Side-chain changes in a minibinder against a bacterial VOC domain-containing protein

Target, a bacterial VOC domain-containing protein: MNRLDLVTLVVPDYDEALAFYVGVLGFVTCEDAPLGDGKRWVVVEPPDGGCGLLLARAANAAQRARVGDQTGGRVGFFLRTRDFAPEHARLTAAGVHFEEEPREEPYGTVAVFADPFGNRWDLIERDAP

Starting minibinder, 82 residues: MDYKKEFEKYFPNLSEEEIKKLEELLKTRIEKKGESKELALKVNYLAMQIYLKKIKSGKATEADKKAFEHIVAQGKIALKLQ

Computed backbone of the complex, before any changes:
Amino acid sequence: MNRLDLVTLVVPDYDEALAFYVGVLGFVTCEDAPLGDGKRWVVVEPPDGGCGLLLARAANAAQRARVGDQTGGRVGFFLRTRDFAPEHARLTAAGVHFEEEPREEPYGTVAVFADPFGNRWDLIERDAP
Amino acid sequence: MDYKKEFEKYFPNLSEEEIKKLEELLKTRIEKKGESKELALKVNYLAMQIYLKKIKSGKATEADKKAFEHIVAQGKIALKLQ
Repeated sequence: MNRLDLVTLVVPDYDEALAFYVGVLGFVTCEDAPLGDGKRWVVVEPPDGGCGLLLARAANAAQRARVGDQTGGRVGFFLRTRDFAPEHARLTAAGVHFEEEPREEPYGTVAVFADPFGNRWDLIERDAP
Repeated sequence: MDYKKEFEKYFPNLSEEEIKKLEELLKTRIEKKGESKELALKVNYLAMQIYLKKIKSGKATEADKKAFEHIVAQGKIALKLQ
């Protein structure tokens, strides 16, 4: 069986990214190991698992230009929750910027939010069949 | 590090419902993912310091201040969990 293990997320700073993804979104730090020359191997993931994020510090101008813009402004990440209303309320209280009011779609409840780096995410609870 | 003294300097303004969600989240991280209490406190303290620096410099947005309070609440809850 194959599964997608990690997706790279280019960030401006490892610790600023950890502060948001762990401290605000509630992800867990899976790895944080030095690679030399100030580089680190930093992996976070949602508490219930799934695909992890490799937090990669931008090392040059081209990579810095990609911070918050890996998808050209499209929603790039989908954070599934079992409890949309309580999770939405928690994230709102934590200062997360939701770009819209929650909306009901055929596939479930969704609202787009932006992280501090400019990436756009869906918070989504899928309906049971 | 005396995380208790550091987090207790601040008074988060979260509702009981929001605090209960945070507690559930932290329990999941520890019980399901095996995150150690010590690692969770270290990362949370780092997060607190990053947002505190913004506040003290006068550069914090309202979102940054809300994030700071959330992180402080999370640290206090983590201190109580086993």

The site centres on a target helix bearing acidic D15 and E16 and the small or nonpolar A19, V22 and G23. Flanking it are target V28, E45 and P47 in one patch and R90, A94 and G95 in another. Binder helix 3 lies along the central helix, with helices 2 and 4 reaching the flanks.

All structures and binding changes described here are computed, not measured in a laboratory. Each step modifies the reference, meaning the best design so far, and is compared with it.

Engineered into the starting design, A63G tightens predicted binding. In helix 4, binder A63 rests against target G95, whereas glycine only grazes target A94 and G95. Removing the methyl group may let the helix settle more comfortably, although the contacts do not establish this. The change is carried forward.

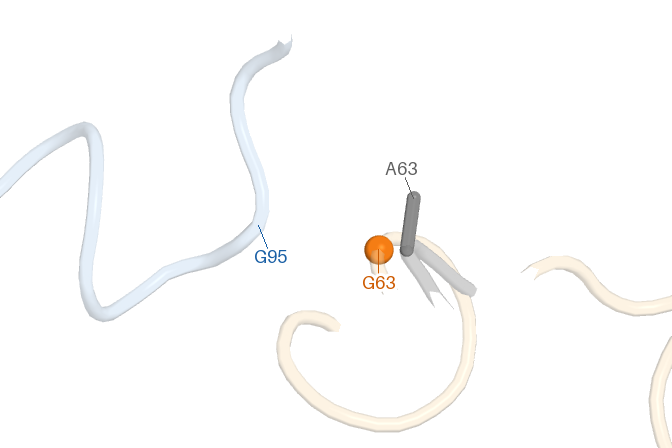
A63G beside target G95, with old side chains in gray, new ones in orange and target residues in blue. Only one of the repeated predictions is pictured each time, with dashes for its possible hydrogen bonds; a bond that most other predictions lack is treated as absent in the text.

Incorporating L46N is predicted to reduce affinity. The helix 3 leucine lies against target D15, which the polar asparagine scarcely reaches. Nonpolar bulk seems useful here even beside an acidic residue, and L46 stays.

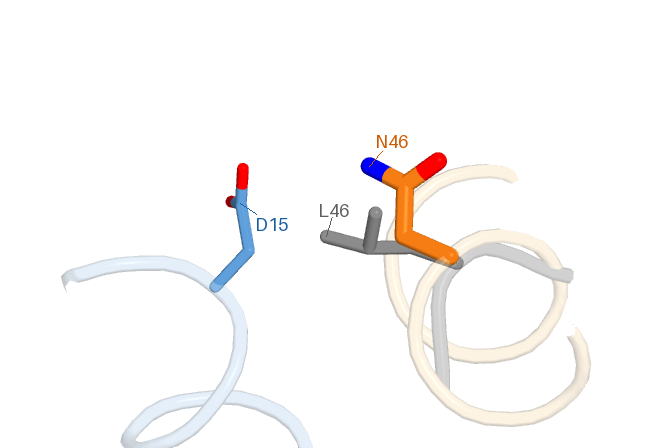
L46N beside target D15.

If the reference is edited by K33Y and L46M, it is expected to bind much less strongly. Binder K33 lies across target V28, E45 and P47 and forms a salt bridge with E45. Tyrosine gives up V28 and E45, touching target D48 and hydrogen bonding to the P47 backbone instead. Methionine 46 meets target D15 and L18. The lost charge pair is a plausible cause, but the changes are not separated, and both are dropped.

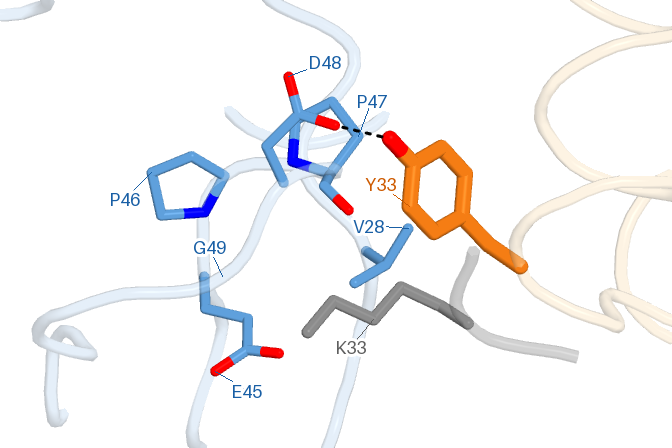
K33Y with target V28, E45, P47 and D48.

Built into the reference, L25M and K33N loosen modelled binding. Binder position 25 moves from target G26 to R90. Asparagine 33 keeps target V28 and P47 and bonds to the P47 backbone, but loses E45. This again suggests that a neutral hydrogen bond does not replace the salt bridge. Neither change is kept.

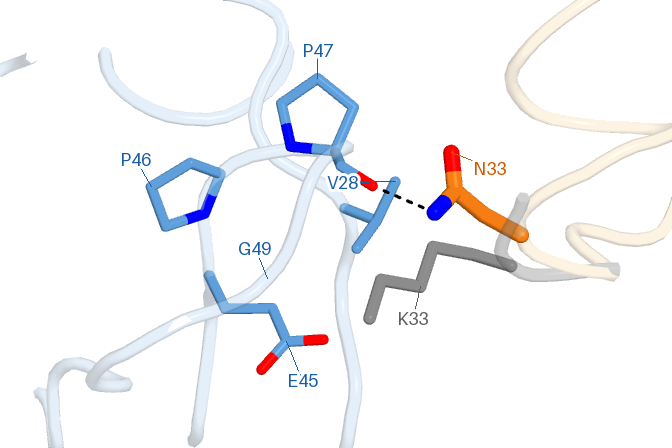
K33N with target V28, E45 and P47.

Incorporating E18Q and K66A leaves predicted affinity about the same. Binder position 18 only brushes target A93 with either side chain, while shortening K66 thins its contact with target A94 and G95. Both long side chains appear peripheral, and the reference stands.

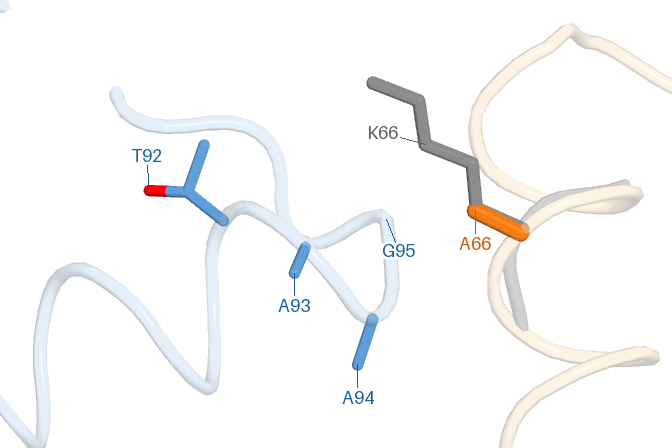
K66A with target A93, A94 and G95.

With I71K, the binder is expected to hold the target far more weakly. The isoleucine covers target G23, where the absence of a side chain leaves room for close nonpolar packing. The lysine variant cannot be placed reliably, perhaps because it would bury a charge there. I71 is retained.

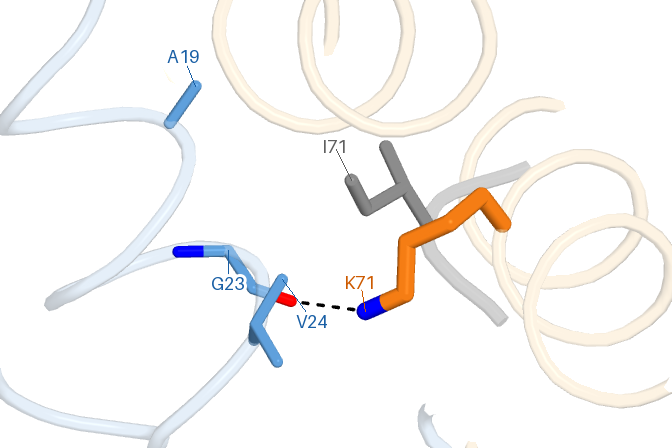
I71K with target A19, G23 and V24.

Engineered together, L39Q and K66A tighten predicted binding. Binder L39 skims target T29, and glutamine makes no lasting contact. Alanine 66 keeps target A94 but gives up the lysine's packing against G95. These contacts do not explain the gain, and since K66A also appears in a neutral pair, it cannot take sole credit. Both changes join A63G in the reference.

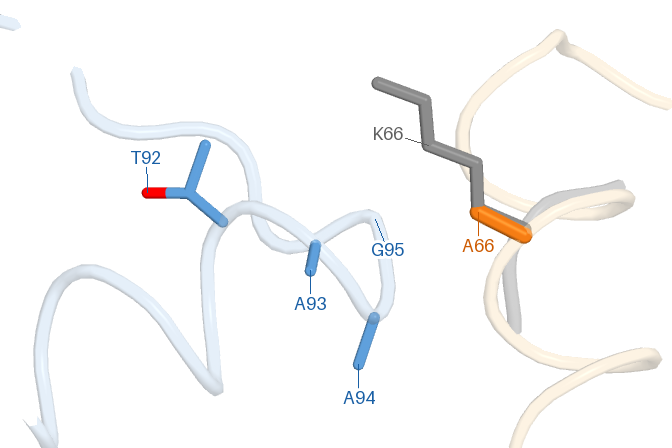
K66A beside target T92 through G95.

Incorporating K21E and A67D is predicted to cut affinity sharply. Binder K21 leans on target R90, and the A67 backbone hydrogen bonds to that of target A94. The variant has no dependable bound arrangement. Glutamate might seem to suit a nearby arginine, but aspartate probably fits poorly where two backbones meet. Both changes are discarded.

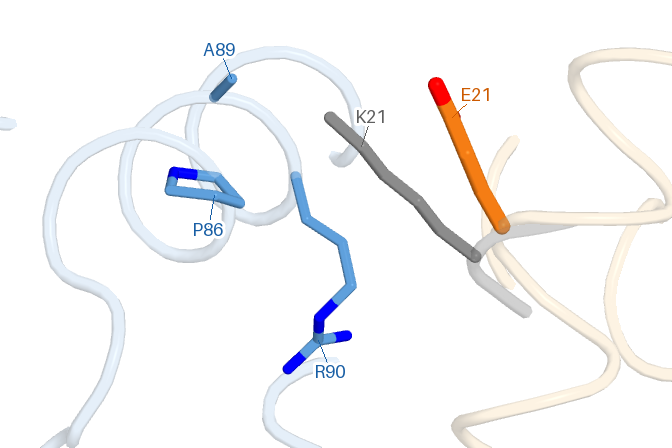
K21E, with the variant laid onto the earlier design's pose, near target P86, A89 and R90.

If edited by E18K and V43T, the binder is expected to bind less strongly. Position 18 remains at the fringe of target A93. Threonine keeps the valine's contact with target V22 but brings a hydroxyl to a nonpolar partner, which may be the cost. Binder L25, L46 and H70 also lose contacts, while K32 gains a salt bridge to target D48. The pair is not adopted.

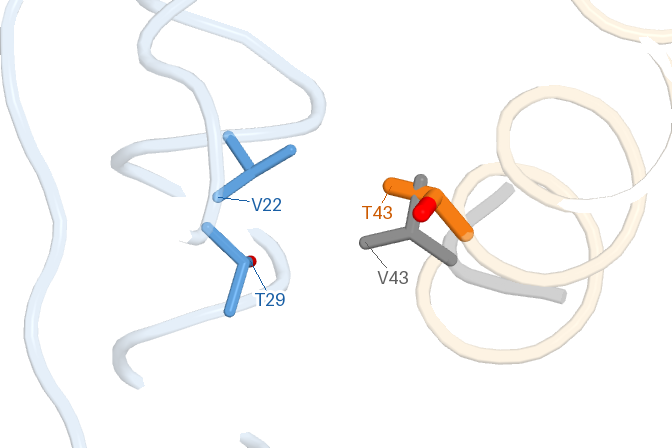
V43T with target V22 and T29.

Introduced into the reference, I50Y and A66K loosen computed binding. Binder I50 spans target D15, E16 and A19. Tyrosine hydrogen bonds to E16, but both it and binder L46 lose D15, suggesting that the ring disturbs the seating of helix 3. The restored lysine touches target A93 through G95 and may share responsibility. The reference is unchanged.

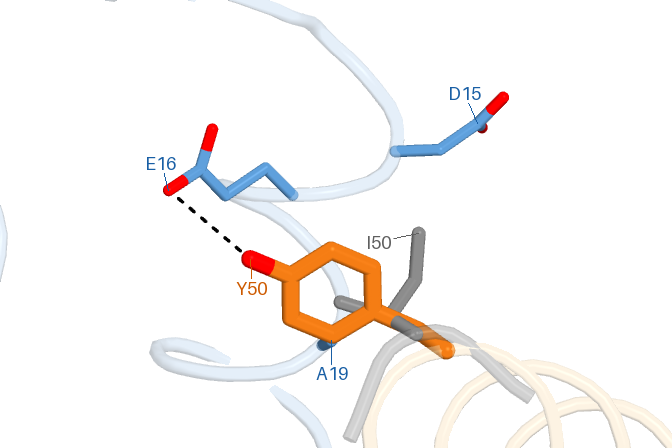
I50Y with target D15, E16 and A19.

Incorporating I50W and H70L greatly reduces predicted affinity. The step replaces both the isoleucine over target A19 and the histidine against target A93 and A94, and no trustworthy complex results. Tryptophan may be too large for the space between the helices, though its effect is not isolated. Neither change is kept.

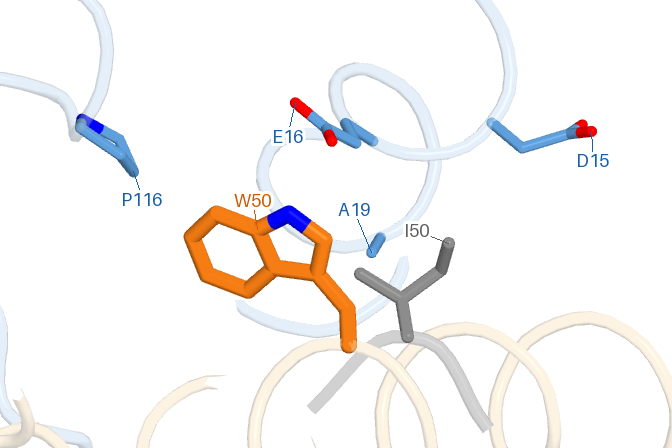
I50W with target D15, E16, A19 and P116.

Given A67G alone, the binder is expected to bind much less strongly. The backbone hydrogen bond to target A94 survives, but binder A66 loses its contact with that residue and Y51 parts from target A19. Glycine makes helices more flexible, so the alanine methyl probably helps hold helix 4 in shape. A67 stays.

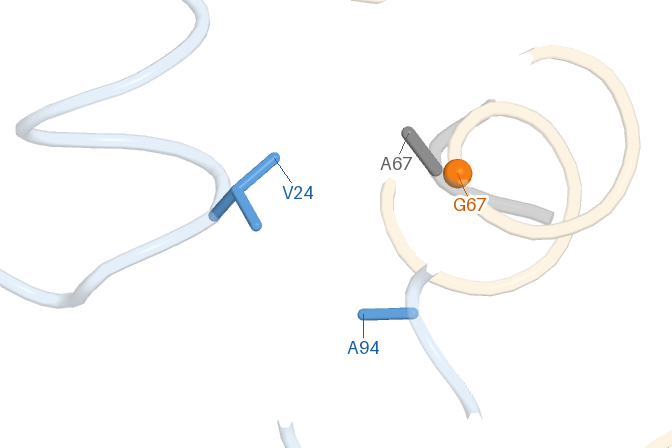
A67G with target V24 and A94.

Engineered into the reference, A47E and A67G severely loosen predicted binding. Binder A47 sits against target A19, a close fit that probably has no room for a charged glutamate, and the variant finds no convincing placement. Because A67G is already costly alone, the effect of A47E remains uncertain. Both are dropped.

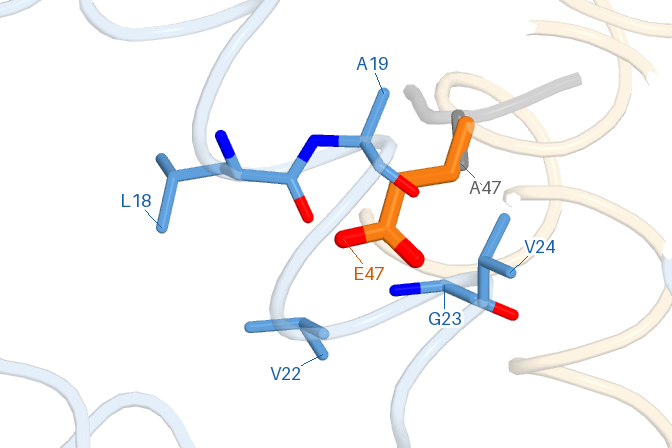
A47E, with the variant laid onto the earlier design's pose, near target A19, V22 and G23.

Incorporating L46F and I71M is predicted to lower affinity substantially. In the current reference, binder L46 touches target D15 and L18. Phenylalanine holds neither, and binder I50 loses target E16. Methionine 71 still covers target G23, so the ring is the likelier cause, though not a proven one. The pair is set aside.

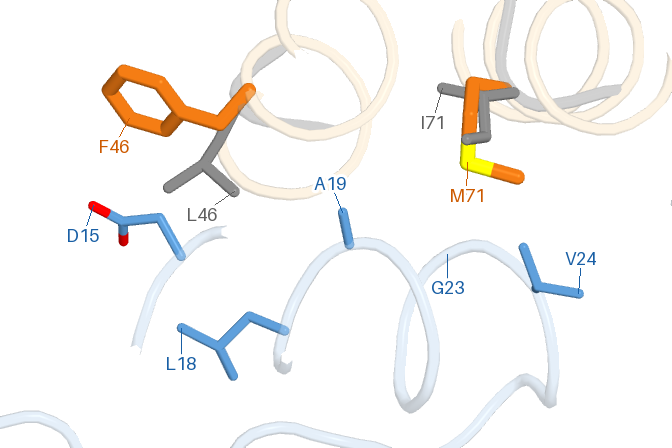
I71M and L46F with target D15, L18, A19 and G23.

If edited by K21R and L46K, the binder is expected to bind far less strongly. Arginine 21 trades packing against target R90 for P86 and pairs with target E87, while lysine 46 replaces the leucine's packing with a salt bridge to target D15. Each also sits near a positive target residue, R90 and R40 respectively. Repulsion and lost packing may outweigh the new bridges, and neither change is kept.

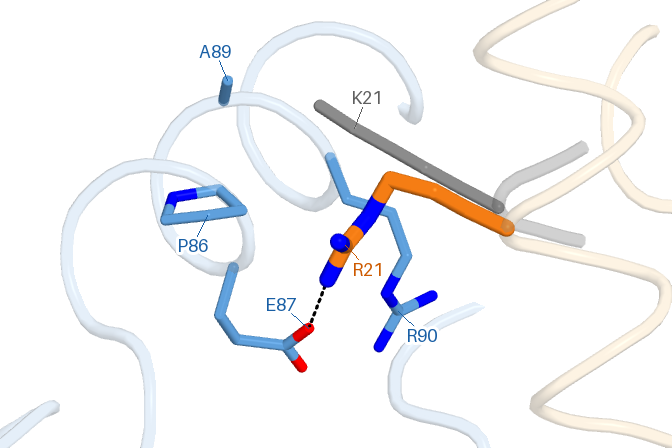
K21R with target P86, E87 and R90.

Built into the reference, I50Y and H70R greatly loosen modelled binding. The original side chains meet the target's central helix and its A93 and A94, but the variant's position is too uncertain to assign contacts. The loss exceeds that of the earlier I50Y pair, hinting that arginine suits position 70 poorly. The reference stands.

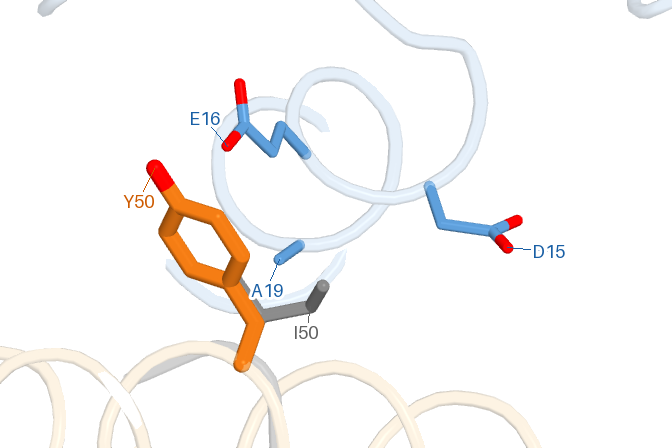
I50Y, with the variant laid onto the earlier design's pose, near target D15, E16 and A19.

Incorporating R29Q sharply reduces predicted affinity. Binder R29 stretches along target V28 and P47, whereas the shorter glutamine only grazes target G26. The arginine forms no salt bridge with the target, so its value probably lies in reach and packing surface. R29 is retained.

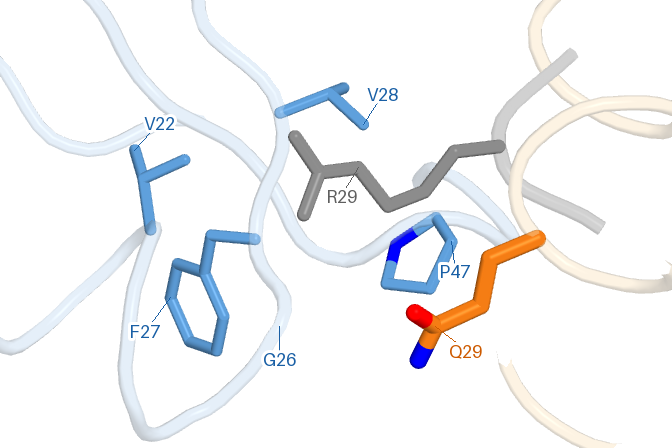
R29Q with target G26, V28 and P47.

With E18D and R29Y, the binder is expected to bind much more weakly. Aspartate 18 loses the faint contact with target A93, and tyrosine 29 leaves target V28 and P47 for R90. Binder K33 loses its bridge to target E45 while K54 gains one to target E16, suggesting that the whole binder shifts. Both changes are discarded.

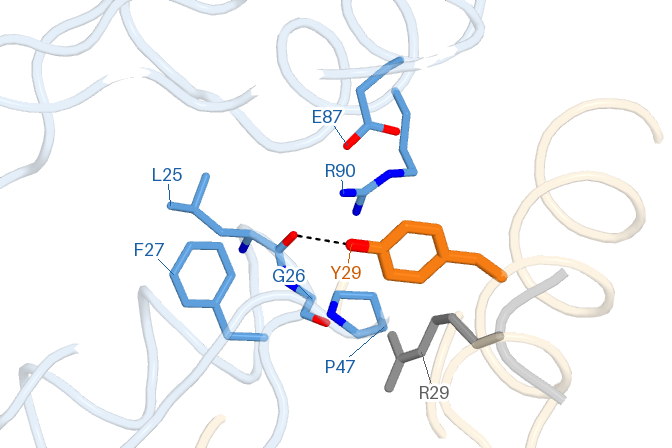
R29Y, with the old binder laid onto the new pose, near target G26, P47 and R90.

The best design carries A63G, L39Q and K66A, has a confidently modelled interface, and is predicted to bind far better than the start. Its sequence is: MDYKKEFEKYFPNLSEEEIKKLEELLKTRIEKKGESKEQALKVNYLAMQIYLKKIKSGKATEGDKAAFEHIVAQGKIALKLQ

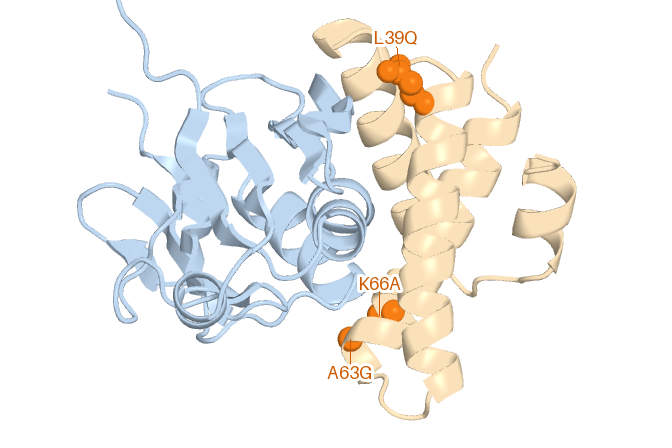
The final complex, with the target in pale blue, the binder in pale orange and side chains that differ from the start as orange spheres.

The predictions favor a close, largely nonpolar fit over the target's central helix. Binder V43 meets target V22, small A47 meets A19, aliphatic L46 and I50 lie along D15 to A19, and I71 covers G23. On one flank they favor long basic side chains, with binder R29 against target V28 and P47 and K33 paired with target E45. On the other they favor alanine at binder position 67, backbone-bonded to target A94, with H70 alongside and K21 against target R90. The evidence is firmest for binder R29, L46, A67 and I71, each changed alone.

Predicted gains come at the margins, from a smaller residue at binder position 63 and from Q39 combined with A66. The predictions argue against charges in the closely packed core, aromatic rings at binder positions 29, 33, 46 and 50, glycine at 67, and new polar bonds made at the expense of existing packing.